The target was the YlxR domain-containing protein from Cyanobacteriota.

Target sequence: MKNQRRCVACRQLAGKETFWRFVRLYPSHQVQLDQGMGRSAYLCPNPDCLRVAQKKNRLGHALRTSVPEELYQSLWQRLANPSEMTSPCGDVSESTTCSRSQPL

Starting nanobody, numbered sequentially along the chain: EVQLLESGGGEVQPGGSLRLSCAASGFTFPSYWMSWYRQAPGKQREWVSVIDREGDAQYAESVKGRFTISRDNAKNTLYLQMSSLRAEDTAVYYCVRISSALIGGHWKITYYWGQGTLVTVKP

Predicted starting complex, target first:
């Protein structure tokens, strides 16, 4: 129960570190990744779950707000980017799209 | 042994078109998400497009509307149809196999790269 969350796409229950976290900020209702305080939703950072979330509007339903297509575009680029051009996701695991991706 | 062999690159005038192909072998091609990346001289690799197992695609904003990714699962071949080509599209284009797995509570995304094919758009 503590630290466990559920993916809005595949419904998998796991520790919160398994997921991307999306936050609807108060009072703007702007949605952003990882940072901020507000209503939150969680999604497995893999292509299959991202596709389901986008097609079925799972983030919008969970956050009770509109999710702009620009956010989904950035998530696809984040999944597709195998390098450490942004900060590592916790800099510990090869199981994310962070610094341990093997571009070569 | 997994192999990804790109072809179809070459020299083209601005506004022109090319179709890239990627012959895949050594794995069950229909079971994987596939992607195209490119790298211009002196620049970082950048994502171009990705296609799921069923043929649904996503594109980088810089190529949306001009490039079309597709796949032929019977021929184990990935395609990139490029049109309205611009000088900034000049790059080596790579075919990429994508897979993902949950390992130790963390998602790992794995990329297997082809050798690339050069596309040059000349003024």

All structures and effects described here were computed, not measured.

## Mutant 1: W107Y and I109S

In the binder's CDR3, W107 lay against target C44, P45 and N46, and I109 also touched N46. Together, W107Y and I109S were predicted to diminish binding, and the starting design stayed the running best. The mutant could not be placed reliably on the target. Two smaller, more polar side chains may have covered this loop poorly.

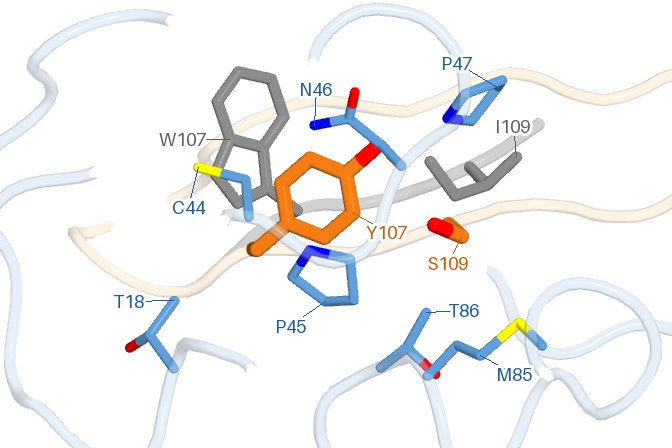
W107Y and I109S near target C44, P45 and N46, with old side chains gray, new ones orange and target residues blue. These views use one predicted model apiece and draw its polar contacts as dashes; the text follows the consensus of the predictions, so the two can differ.

## Mutant 2: Y111T

Y111 in CDR3 hydrogen-bonded to the backbone of target L79 and rested on target P82. Y111T left predicted binding about the same and was not kept. Threonine only grazed target L79, A80 and T86. The binder shifted, losing its D52 salt bridge to target R51 and framework contacts with A80, while new ones with target Q73, W76 and Q77 may have compensated.

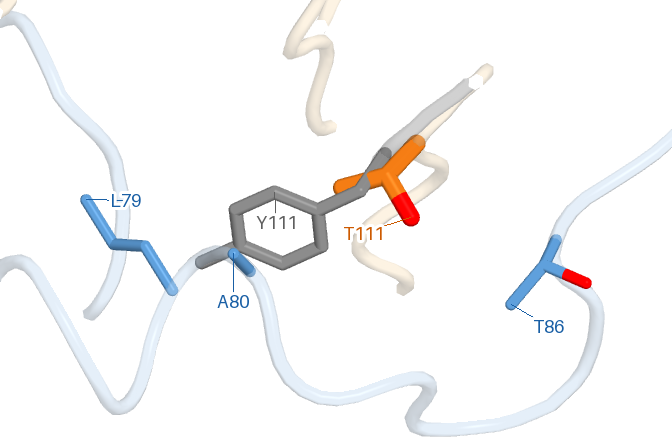
Y111T near target L79, A80 and T86, with the old binder overlaid on the new pose.

## Mutant 3: G105H and T110F

In CDR3, G105 hydrogen-bonded through its backbone to target T18, while T110 had no consistent partner. The two mutations were predicted to boost binding and were carried forward. H105 kept the backbone bond and leaned on target E17, F110 reached target V92, and in the adjusted pose binder Q58 hydrogen-bonded to target Q54. The larger side chains probably buried more surface, though their contributions could not be separated.

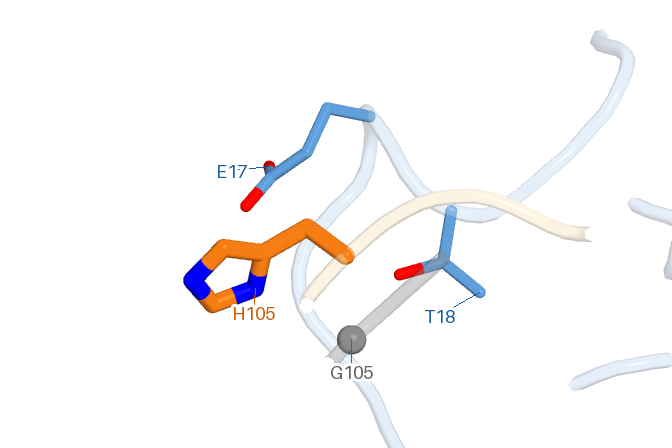
G105H near target E17 and T18, with the old binder overlaid on the new pose.

## Mutant 4: I98V and H106R

CDR3 residues I98 and H106 lightly brushed target P47 and E17, respectively. A predicted boost in binding made this mutant the running best. V98 remained marginal, but R106 hydrogen-bonded to the backbone of E17, and a shift restored the bond from the binder's Y59 backbone to target Q73. Arginine's reach may have helped, although it was not tested without I98V.

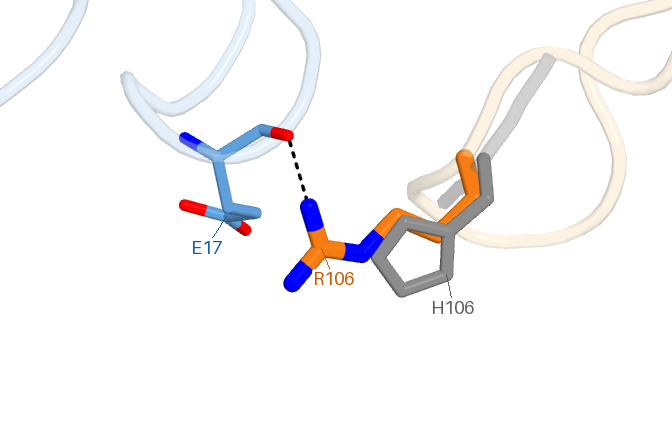
H106R beside target E17.

## Mutant 5: S100G

S100 in CDR3 made only glancing contact with target N46 and P47. On its own, S100G was predicted to diminish binding sharply, and it was dropped. No dependable pose emerged. Serine's slight contacts did not explain so large a loss; glycine may have loosened the conformation of CDR3.

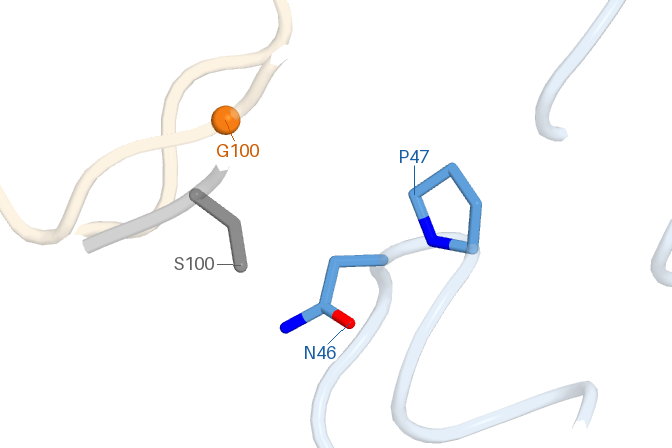
S100G beside target N46 and P47.

## Mutant 6: Y111L

In the running best, Y111 still bonded to the backbone of target L79 and now lay against target M85. Leucine here was predicted to boost binding, and Y111L was kept. L111 settled against target T86 as the binder moved and its I109 left target N46. The tyrosine hydrogen bond appeared dispensable, and leucine may have filled this spot better than the shorter threonine had.

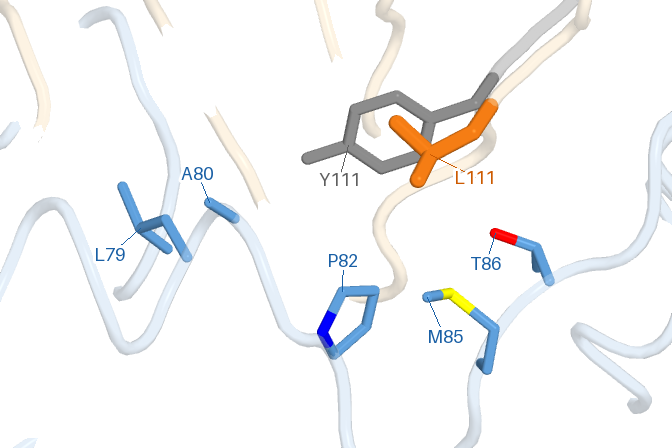
Y111L among target L79, A80, P82, M85 and T86.

## Mutant 7: H105N and W107L

Binder H105 contacted target E17 and T18, and W107 covered target C44, P45 and N46. With H105N and W107L, predicted binding was greatly diminished, so the running best stood. The model found no convincing placement. Leucine could not offer tryptophan's broad, flat face, a plausible cause, but losing the histidine ring may also have mattered.

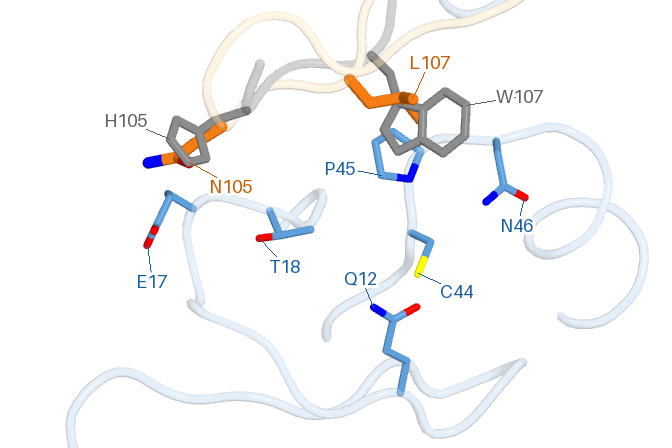
H105N and W107L near target E17, T18, C44, P45 and N46.

## Mutant 8: W33Y and D56E

W33 in CDR1 sat against target P47, D48, R51 and W76 and hydrogen-bonded to D48. D56 in CDR2 formed a salt bridge with target K55. Predicted binding was essentially unchanged, and neither mutation was retained. In a shifted pose, Y33 kept the P47 and D48 contacts, including the hydrogen bond, while E56 left K55 to lie against R51. Tyrosine, also an aromatic hydrogen-bond donor, apparently did enough of tryptophan's job in this pairing.

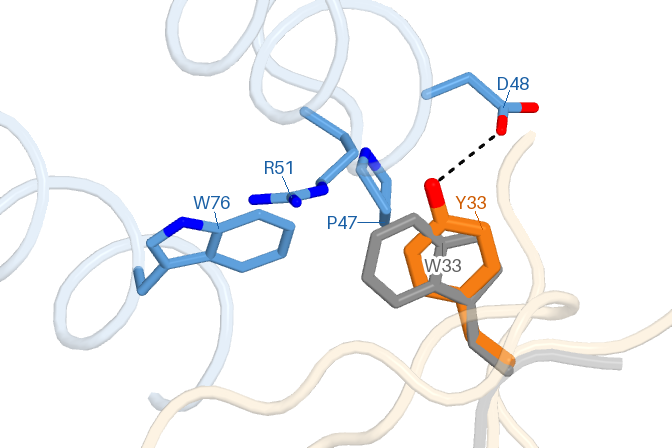
W33Y near target P47, D48, R51 and W76.

## Mutant 9: R97I and W107M

R97, at the base of CDR3, had no lasting contact with the target, whereas W107 lay across the target's C44–N46 loop. This pair was predicted to diminish binding severely and was set aside. Its pose was uncertain. Flexible methionine may have been a poor substitute for a rigid ring, or R97I may have disturbed the support for CDR3.

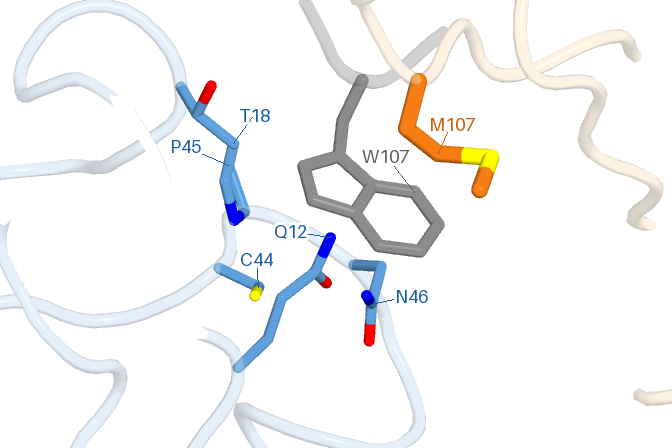
W107M overlaid on the earlier design's pose, near target C44, P45 and N46.

## Mutant 10: L111F and Y112R

Binder L111 touched target T86, and neighboring Y112 had no regular partner. The mutations made little difference to predicted binding, leaving the running best in place. As the pose moved, F111 met target P82 and R112 met target P88. These contacts may simply have replaced the one lost, suggesting that position 111 could still accommodate a ring.

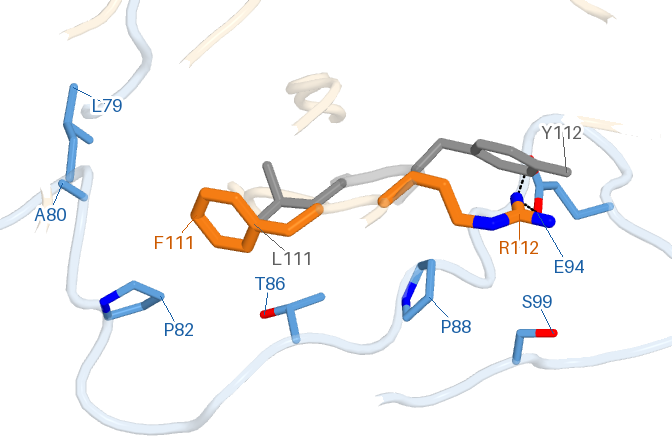
L111F and Y112R near target P82, T86 and P88.

## Mutant 11: S100G and I103S

In CDR3, S100 skimmed target N46 and P47, and I103 skimmed target V92 and S93. The prediction was for strongly diminished binding, and both mutations were discarded. No trustworthy complex was obtained. S100G had caused a large loss alone and could account for this one, so the effect of I103S remained unknown.

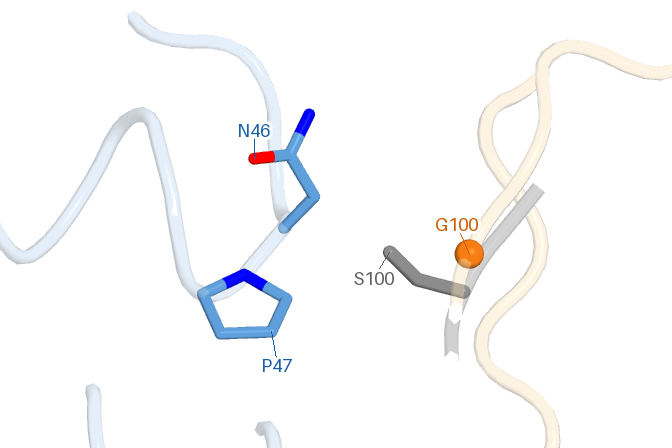
S100G next to target N46 and P47.

## Mutant 12: H105R and W107I

Binder H105 rested on target E17 and bonded through its backbone to T18, while W107 covered target C44 to N46. Replacing both was predicted to diminish binding greatly, and the running best was unchanged. Without a reliable pose, any pairing of R105 with acidic E17 could not be judged. Removal of W107, shared with other weakened mutants, was the likelier cause.

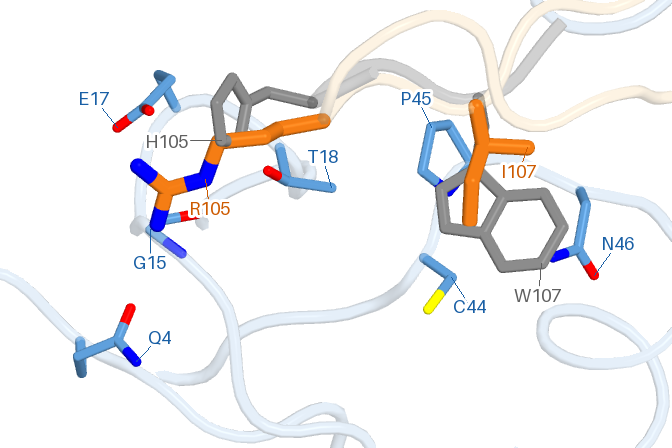
H105R and W107I near target E17, T18, C44, P45 and N46.

## Mutant 13: W33H and S100T

Binder W33 engaged target P47, D48, R51 and W76, and S100 sat at the edge of target N46 and P47. Predicted binding diminished steeply, and the mutant was not pursued. Its contacts could not be assigned. Histidine may have been too small for the tryptophan site, or branched threonine may have distorted CDR3.

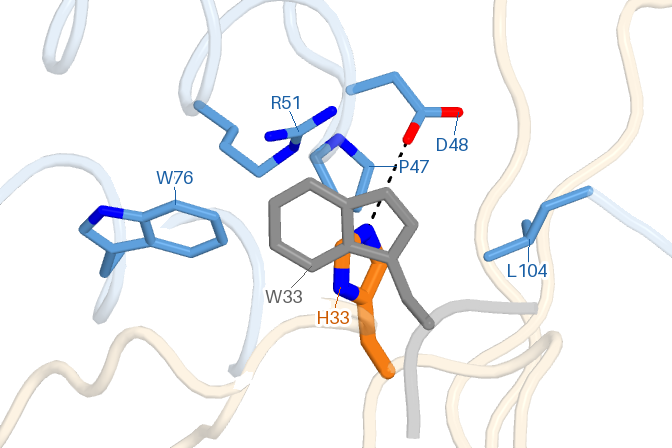
W33H near target P47, D48, R51 and W76.

## Mutant 14: I109V and Y112I

By this point binder I109 lay against target P82, while Y112 made no persistent contact. These mutations were predicted to diminish binding and were left out. The pose shifted, with V109 only brushing target L79 and T86 and I112 still unengaged. Shortening residue 109 probably cost useful nonpolar contact with the proline, although an indirect effect of Y112I remained possible.

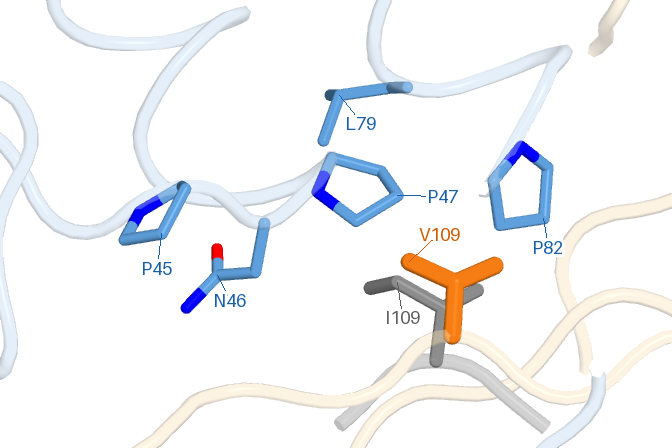
I109V near target N46, L79 and P82.

## Mutant 15: W33E and F110L

Binder W33 spanned target P47, D48, R51 and W76, and F110 now rested against target D91. Binding was predicted to diminish heavily, so neither mutation was adopted. The model did not settle on a clear pose. Glutamate would remove the aromatic surface and put a negative charge near D48, a likely penalty to which losing the F110 ring may have added.

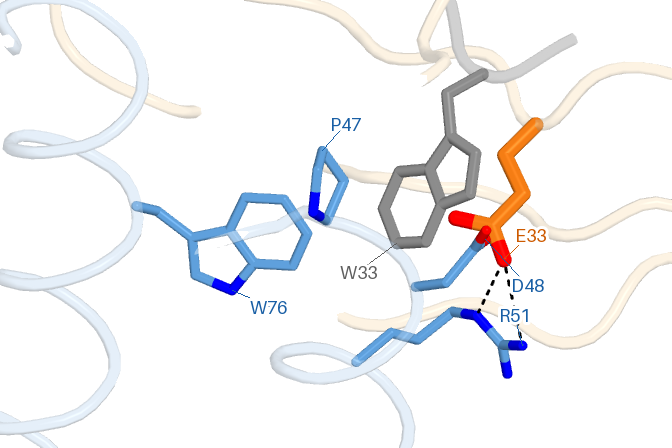
W33E near target P47, D48, R51 and W76.

## Mutant 16: I103M and F110V

In CDR3, I103 had faint contact with target V92 and S93, and F110 lay on target D91. This combination was predicted to diminish binding by a wide margin and was not kept. The binder's placement was unresolved. Valine may have been too short to reach the target loop, but I103M could also have reshaped CDR3.

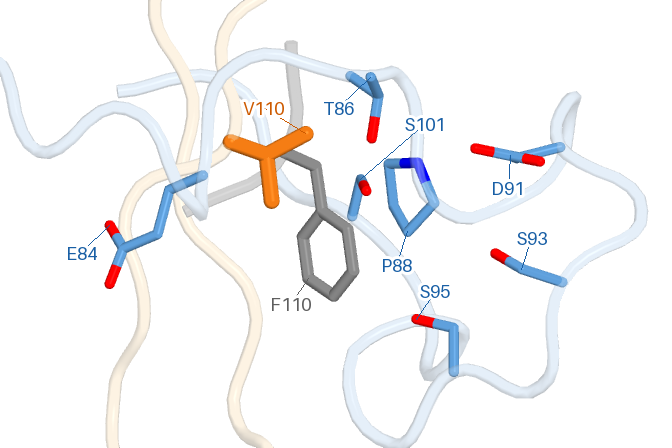
F110V near target T86, P88, D91 and S93.

## The best design and what the target favored

The best design overall was mutant 6, carrying I98V, G105H, H106R, T110F and Y111L. Together these were predicted to boost binding greatly over the start, with a confidently modelled interface.

Final sequence: EVQLLESGGGEVQPGGSLRLSCAASGFTFPSYWMSWYRQAPGKQREWVSVIDREGDAQYAESVKGRFTISRDNAKNTLYLQMSSLRAEDTAVYYCVRVSSALIGHRWKIFLYWGQGTLVTVKP

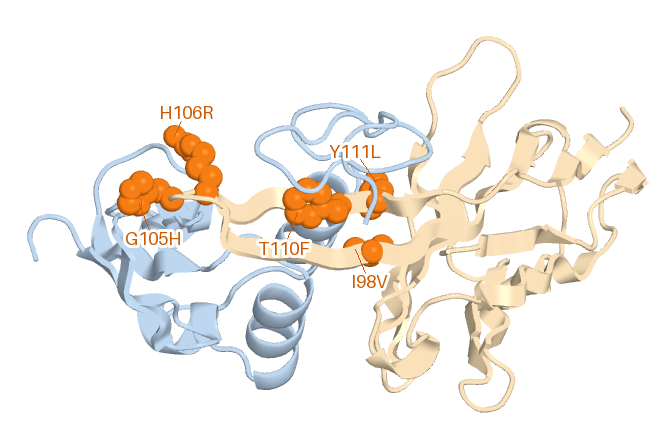
The final complex, with the target pale blue, the binder pale orange and side chains that differ from the start as orange spheres.

The predictions favored an aromatic hydrogen-bond donor at binder position 33, facing target P47 and D48, and tryptophan at 107 over target C44 to N46. Every replacement of W107 fared worse, though each came with a second mutation. Binder Y37, W47 and V50 covered the target helix around W76 and A80. CDR2 supplied complementary charges, with D52 and E54 pairing with target R51, R53 with target D48, and D56 with target K55. Of these framework and CDR2 residues, only D56 was varied.

The predicted gains came from CDR3: histidine at 105 against target E17 together with phenylalanine at 110 near target D91, valine at 98 together with arginine at 106, and leucine at 111 against target T86. The predictions also favored keeping serine at 100 and isoleucine at 109. They argued against glycine at 100 and, on the less certain evidence of paired mutations, against histidine or glutamate at 33 and smaller side chains at 107, 109 or 110.